Researcher: The target is a type II toxin-antitoxin system RelE/ParE family toxin from Acetobacterium wieringae.

Target sequence: MYKIEFYCDQNGKEPVLQYLEELACKNDKDSRIKLNKIRDYMKILKEHGTRAGEPYVKHIEGEIWELRPLRDRILFVGWDGNRFIWSYVKI

Starting minibinder: SADKYLDQLIELVKNAEKSSVKDVVKVFKKMEKEVKKLSEKEVKAILKRFQKELGKLAKAQPNYLSNILMGLYAKLKHEMKALLAQRRANQ

The two are predicted to dock like this:
């Protein structure tokens, strides 16, 4: 099973984790659907890694990948074959 | 040298309309190779500079390539932490 980590910037902020927390705090239908989809895709990534393939993940270049839950795009990288670092969310 | 390639990465991100993710990854791989040859002191210095330049880019030019570079920085930082720990264990 692969591990997922969140990038933490020089100021201690974690952009992807912060986005997930914002979705969890909202109490509307769209936010709930987005969060559930991200959780589903996270589970798939943990179980299969990048072998999950499309539509879940897309290879960008080198070890850079993109998770594609609905319209959200989450950049992630692999570095040791066992861990993925989620670095950025494009909304 | 690693600093030369970091300079090139910064320029690619500053000229994002003329640059591709492939260009960034190609230069990053060259930098990564050079950083792995460096002493622990030199690695700490180049990673500190890399983080500082990312902070400047995030403020001035938050674009897709700067987000890509953020992920690559996170990868390099984790790789070098593991490599340096391995070197100490072998001493």
């Amino acid at each position: 099973m692969y591990k997922i980590e969140f990038y933490c910037d020089q100021n201690g902020k974690e952009p992807v984790l912060q986005y997930l927390e914002e979705l969890a705090c909202k109490n509307d239908k769209d936010s709930r659907i987005k969060l559930n989809k991200i959780r589903d895709y996270m589970k798939i990534l943990k179980e299969h890694g990048t072998r999950a393939g499309e539509p879940y993940v897309k290879h960008i270049e080198g070890e850079i990948w993109e998770l594609r839950p609905l319209r959200d795009r989450i950049l992630f990288v692999g570095w040791d074959g066992n861990r993925f670092i989620w670095s950025y969310v494009k909304i | 040298s690693a600093d030369k390639y970091l300079d090139q990465l910064i320029e690619l991100v500053k000229n994002a309309e003329k640059s591709s993710v492939k260009d960034v990854v190609k230069v990053f791989k060259k930098m990564e190779k050079e950083v792995k040859k460096l002493s622990e002191k030199e690695v700490k210095a180049i990673l500190k500079r890399f983080q500082k330049e990312l902070g400047k880019l995030a403020k001035a030019q938050p674009n897709y390539l700067s987000n890509i570079l953020m992920g690559l920085y996170a990868k390099l930082k984790h790789e070098m932490k593991a490599l340096l720990a391995q070197r100490r264990a072998n001493q």

Modeller: All structures and effects on binding here are computed predictions, not measurements.

Researcher: What does H to R at position 78 do? That histidine, in the binder's fourth helix, lies against the target's W79 and I85.

Modeller: Predicted affinity rises sharply, and this variant becomes the parent sequence. Arginine keeps those neighbours and adds a salt bridge to the target's E5, although binder A82 loses its hold on W79. The long side chain probably suits a site with an acid beside a hydrophobic patch.

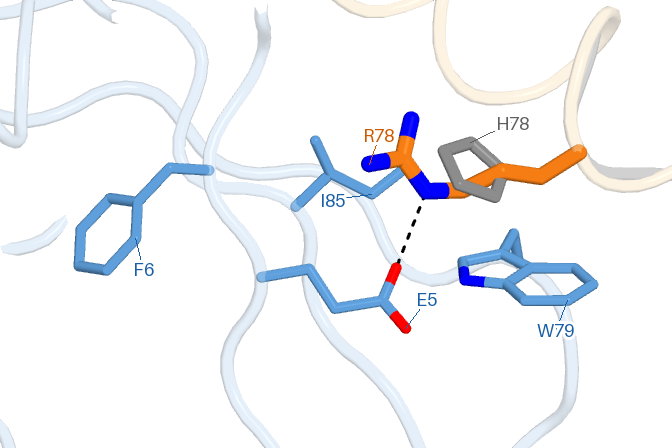
Position 78 with the old histidine in gray, the new arginine in orange, and target E5, F6, W79 and I85 in blue. Each close-up shows one of several predicted models, with close polar atoms joined by dashes; a bond that most other predictions lack is treated as absent in the text.

Researcher: And Y to D at position 64, in the same helix, where the tyrosine rests on target L75?

Modeller: Predicted affinity falls steeply, so tyrosine stays. Aspartate forms a salt bridge with target K90 but gives up L75. An ion pair apparently cannot replace the ring's hydrophobic packing.

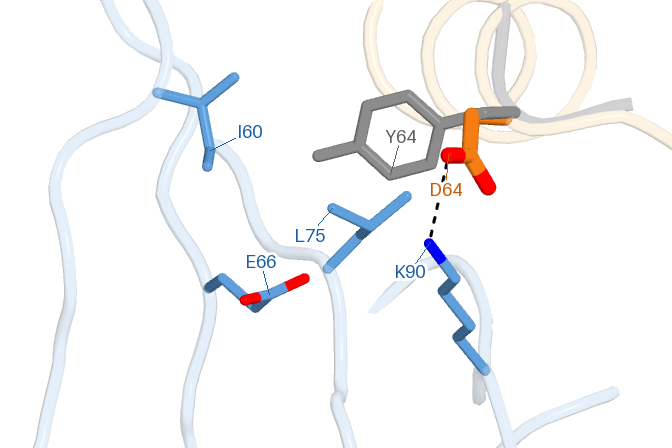
Y to D at position 64, with target I60, E66, L75 and K90.

Researcher: K22, in the second helix, leans on target E61. What about K to R at position 22?

Modeller: Predicted affinity holds level, and the parent sequence stands. Arginine adds a salt bridge to E61, but lysine already supplies positive charge there, which may leave little to gain.

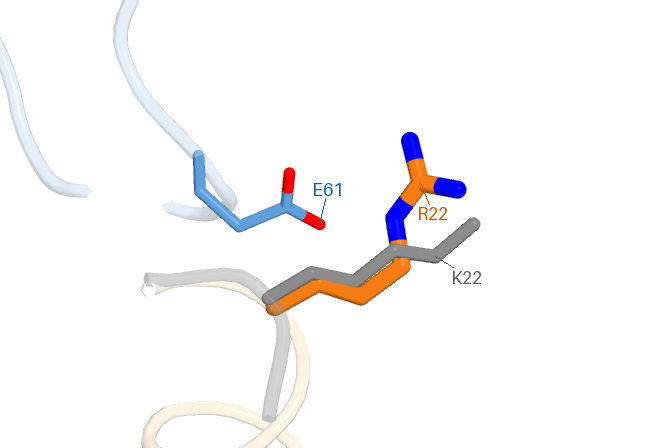
K to R at position 22, with target E61.

Researcher: Take Q to L at position 51 with E to F at position 79. The third-helix glutamine touches target Q10, and the fourth-helix glutamate touches target W79.

Modeller: That variant is far less likely to bind, by the model, and is dropped. It has no reliable predicted placement on the target, so contacts cannot explain the loss. Both swaps turn polar side chains hydrophobic, and either could be responsible.

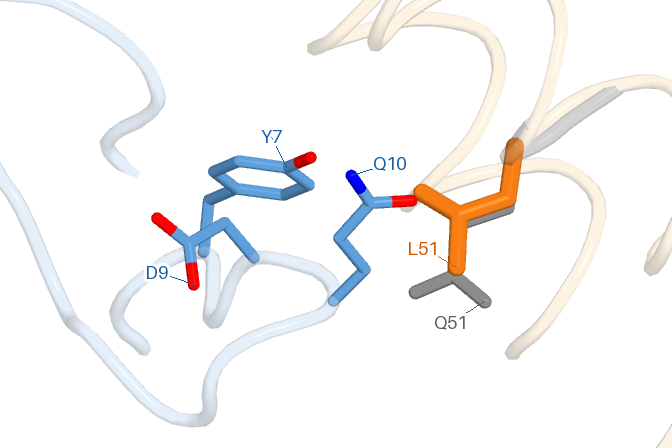
Q to L at position 51, overlaid on the parent sequence's pose, with target Y7, D9 and Q10.

Researcher: What about N to R at position 67 plus L to F at position 72? These fourth-helix residues meet target Y88 and I64, respectively.

Modeller: Predicted affinity is essentially unchanged, and neither is kept. The new residues retain those partners, while binder I68 loses target L75, and binder Y73 and A74 lose target Y7. The extra bulk may shift the helix without improving its fit.

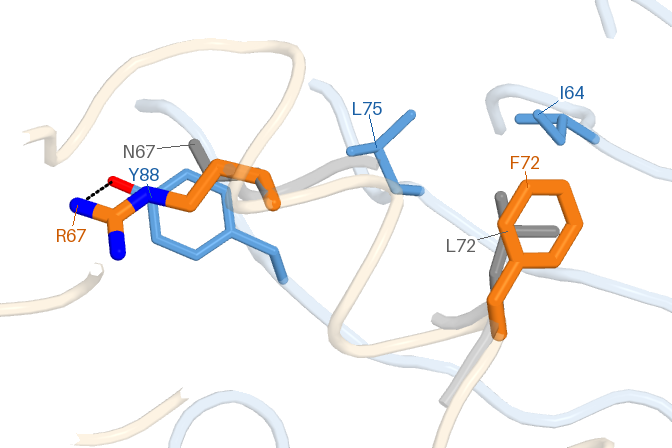
N to R at position 67 and L to F at position 72, with target I64, L75 and Y88.

Researcher: And N to E at position 67 alone, again starting from asparagine against target Y88?

Modeller: It is predicted to weaken binding, so asparagine remains. Glutamate still touches Y88 and even hydrogen bonds to it. Placing a negative charge against that ring may cost more in lost hydration than the bond repays.

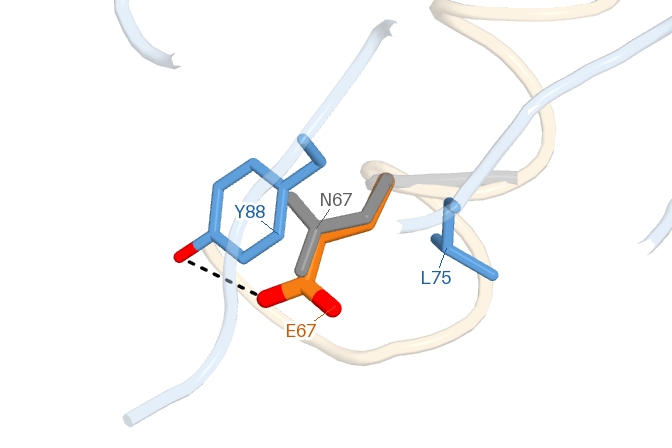
N to E at position 67, with target L75 and Y88.

Researcher: M70, a turn further along, sits against target Y7. How does M to Q at position 70 fare?

Modeller: Predicted affinity increases, and the swap joins R78 in the parent sequence. Glutamine preserves the Y7 contact and hydrogen bonds to the backbone of target S87. Its amide plausibly satisfies a polar group on that strand which methionine only covers.

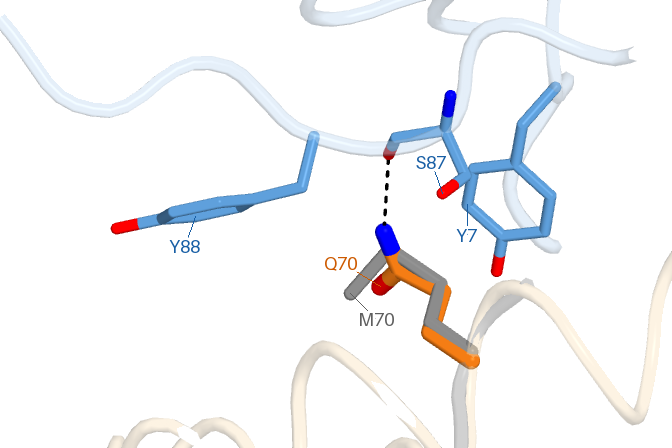
M to Q at position 70, with target Y7, S87 and Y88.

Researcher: What about K to S at position 41, in the third helix, where lysine has no lasting contact with the target?

Modeller: Predicted binding stays much the same, and lysine is retained. Serine doesn't engage the target either, which likely explains the indifference.

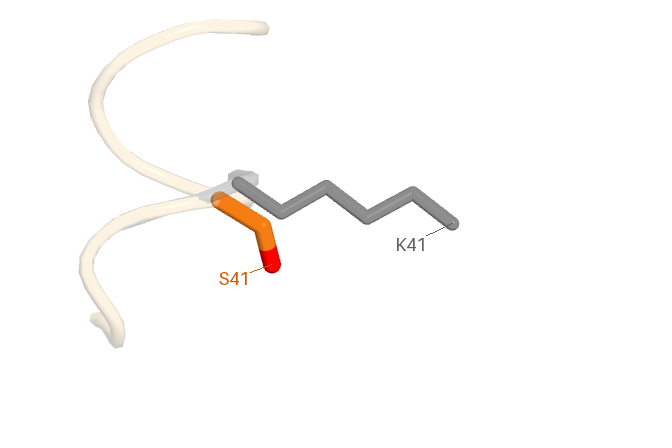
K to S at position 41, with no target residue close enough to draw.

Researcher: Suppose we reverse a swap, R to H at position 78. Arginine now pairs with target E5, hydrogen bonds to the F6 backbone, and contacts W79 and I85.

Modeller: Predicted affinity drops heavily, so arginine stays. Histidine keeps W79 and I85, but offers E5 only a hydrogen bond and loses F6. Binder K75 leaves target V77 and gains a salt bridge with target E63, binder E79 comes unfavorably near that same acid, and A82 regains W79. Both directions of this swap suggest that arginine's charge and reach matter.

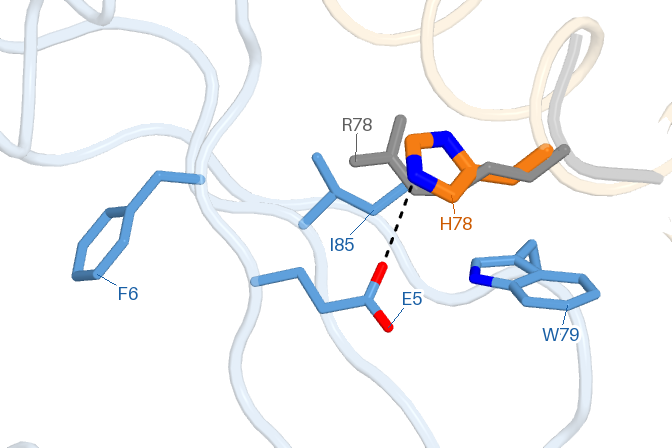
R to H at position 78, with target E5, F6, W79 and I85.

Researcher: And S to L at position 66, a fourth-helix serine with no regular target partner?

Modeller: Predicted affinity hardly moves, and the swap is set aside. Leucine finds no partner either. Binder Q70 loses its bond to target S87, so that bond alone may not explain glutamine's advantage.

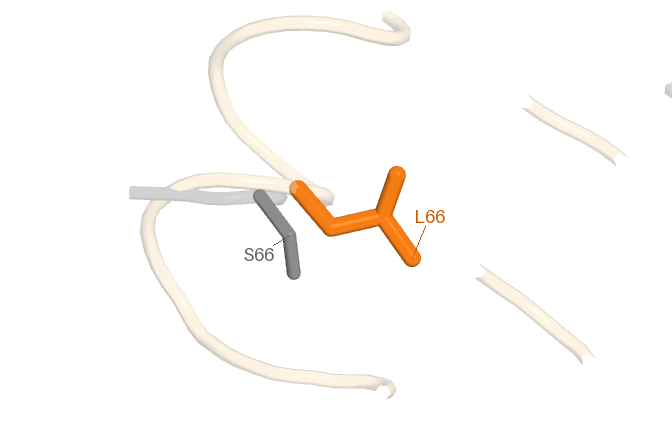
S to L at position 66, with no target residue within drawing range.

Researcher: What does D to N at position 7 do? That first-helix aspartate is off the interface.

Modeller: It makes no clear difference to predicted binding and isn't adopted. Asparagine also stays clear of the target. Binder A74 loses target Y7, apparently a dispensable contact.

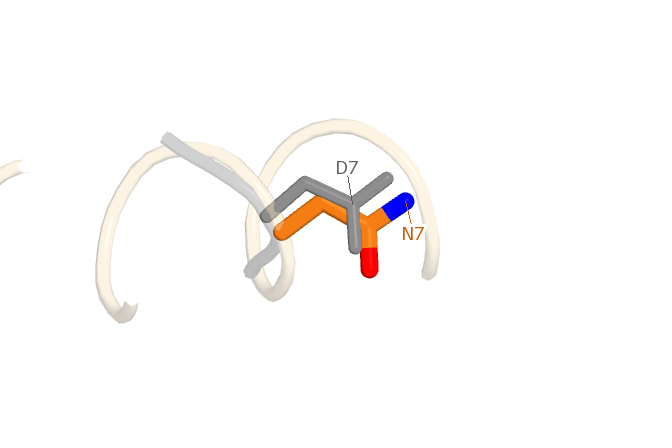
D to N at position 7, with no target residue nearby.

Researcher: How about S to L at position 66 together with L to F at position 84? Neither fourth-helix residue holds the target.

Modeller: The variant is about as likely to bind, by the model, so the parent sequence continues. Binder V21 loses target I60, Q70 its S87 bond, and A74 its Y7 contact. Neither new side chain engages the target, so their hydrophobic bulk probably goes unused.

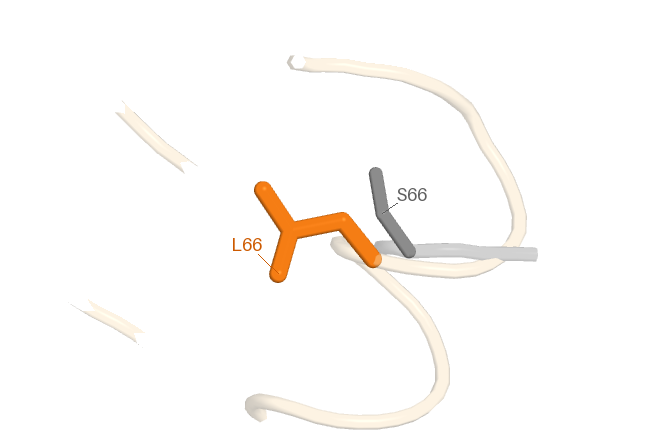
S to L at position 66 in the paired variant, with no target residue close by.

Researcher: A82, late in the fourth helix, only grazes target W79. What about A to I at position 82?

Modeller: Predicted affinity decreases, and alanine is kept. Isoleucine does settle against W79, but binder Q70's bond to S87 disappears. Since that loss is tolerated elsewhere, the branched side chain may also be disturbing how the helix sits.

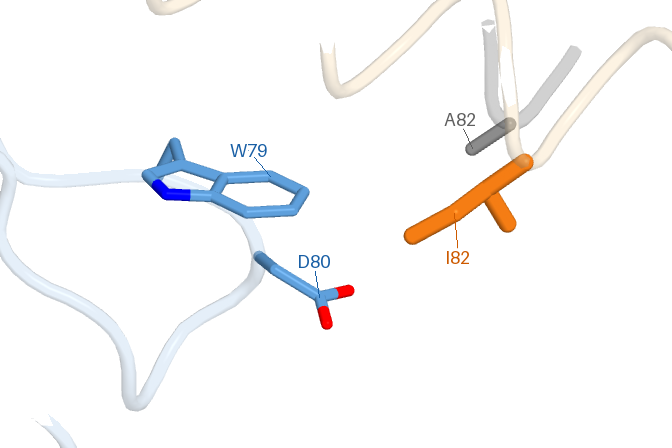
A to I at position 82, with target W79 and D80.

Researcher: Consider N to H at position 67 with Q to M at position 70. Asparagine touches target Y88, while glutamine touches Y7 and bonds to the S87 backbone.

Modeller: Predicted affinity is about even, and neither swap carries forward. Histidine contacts and hydrogen bonds to Y88, while methionine keeps Y7 but loses the backbone bond. A gain might offset a loss, though histidine's effect isn't isolated.

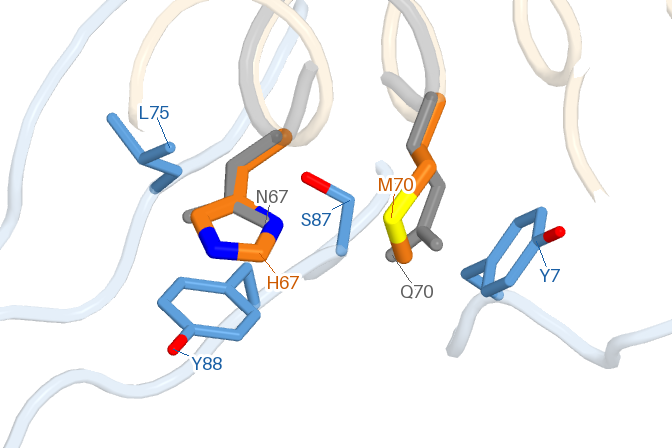
N to H at position 67 and Q to M at position 70, with target Y7, L75, S87 and Y88.

Researcher: And D to N at position 3 with V to A at position 35? They sit in the first and second helices, without persistent target contacts.

Modeller: Together they are predicted to strengthen binding, and both enter the parent sequence. Neither new residue engages the target, and binder A74 loses Y7. The contacts don't explain the gain, and neither swap can be credited alone.

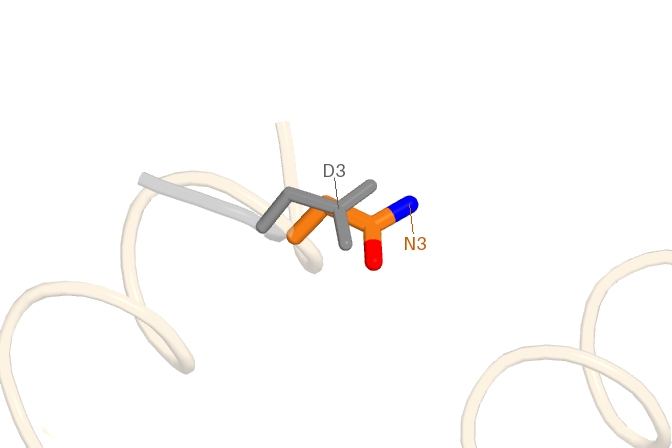
D to N at position 3, with no target residue near enough to show.

Researcher: What about N to S at position 67 with G to R at position 71? Asparagine lies against target Y88, and the fourth-helix glycine just brushes V77 and S87.

Modeller: By the model, binding becomes much less likely, and both are discarded. The predicted placement is too uncertain to read contacts from. Arginine may not fit where glycine lets the helix approach the target's strands, but serine could contribute too.

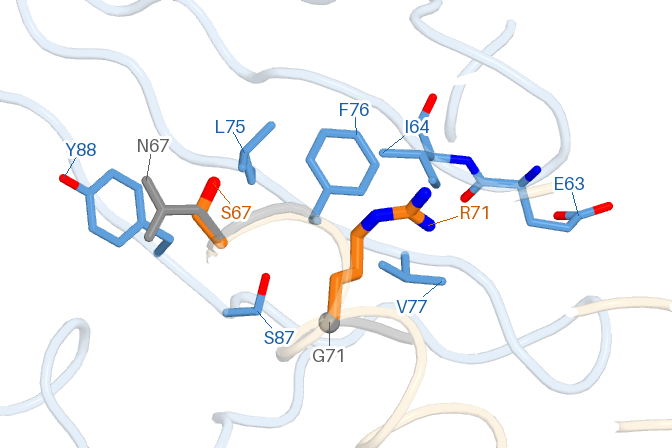
G to R at position 71 and N to S at position 67, overlaid on the parent sequence's pose, with target E63, I64, L75, F76, V77, S87 and Y88.

Researcher: And N to D at position 67, replacing the amide beside target Y88?

Modeller: Predicted affinity falls markedly, so asparagine stays. Aspartate keeps Y88 and binder A74 regains Y7, but Q70 loses its S87 bond. Aspartate is nearly asparagine's shape, so the negative charge is the likely problem, as with glutamate.

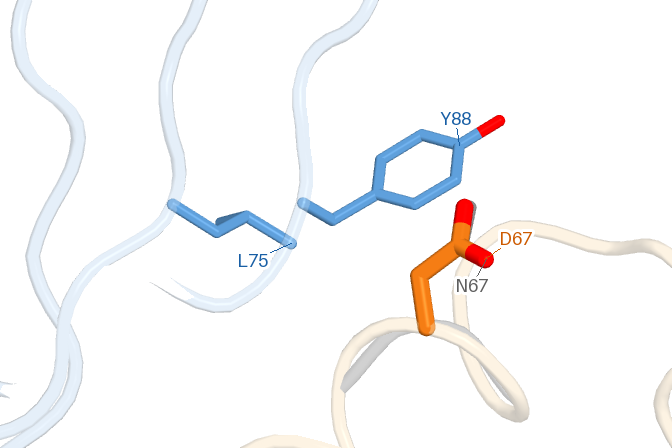
N to D at position 67, with target L75 and Y88.

Researcher: What of Q to R at position 70, where glutamine touches target Y7 and bonds to the S87 backbone?

Modeller: Predicted affinity is comparable, and glutamine remains. Arginine preserves both interactions and also rests against S87. Either long, polar side chain seems able to serve here.

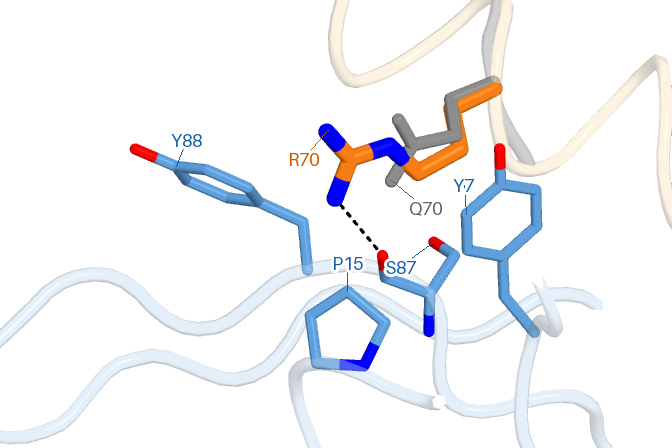
Q to R at position 70, with target Y7, P15, S87 and Y88.

Researcher: Which design comes out best overall?

Modeller: The one carrying N3, A35, Q70 and R78. It has a confidently modelled interface and is predicted to bind far better than the starting design.

Final sequence: SANKYLDQLIELVKNAEKSSVKDVVKVFKKMEKEAKKLSEKEVKAILKRFQKELGKLAKAQPNYLSNILQGLYAKLKREMKALLAQRRANQ

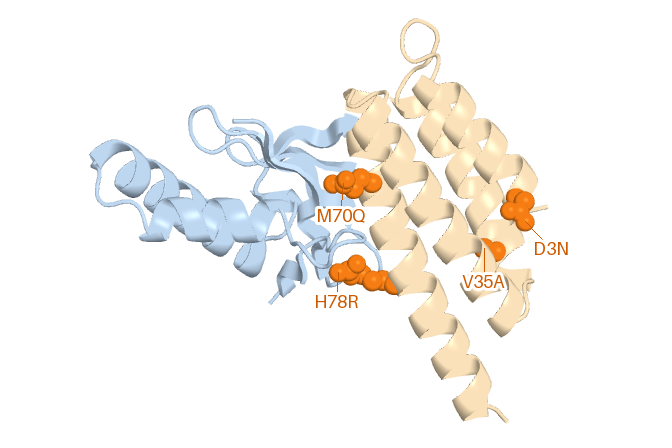
The final complex, with the target pale blue, the binder pale orange, and side chains that differ from the start as orange spheres.

Researcher: So what does this target want from a binder?

Modeller: The predictions favor a fourth helix laid along the target's strands. Arginine at 78 is the clearest preference, reaching target E5 and the F6 backbone while covering W79 and I85. Position 70 suits glutamine or arginine, lying against Y7 and bonding to the S87 backbone. Binder Y64, I68 and L72 supply hydrophobic cover for target L75 and I64. Binder Y73, A74 and K75 extend the contact, with V21, K22 and V25 around target E61.

The predictions disfavor acids at 67, aspartate at 64 and isoleucine at 82, even where these add a contact. With less certainty, because the evidence comes from paired swaps, they favor keeping glycine at 71 and polar residues at 51 and 79.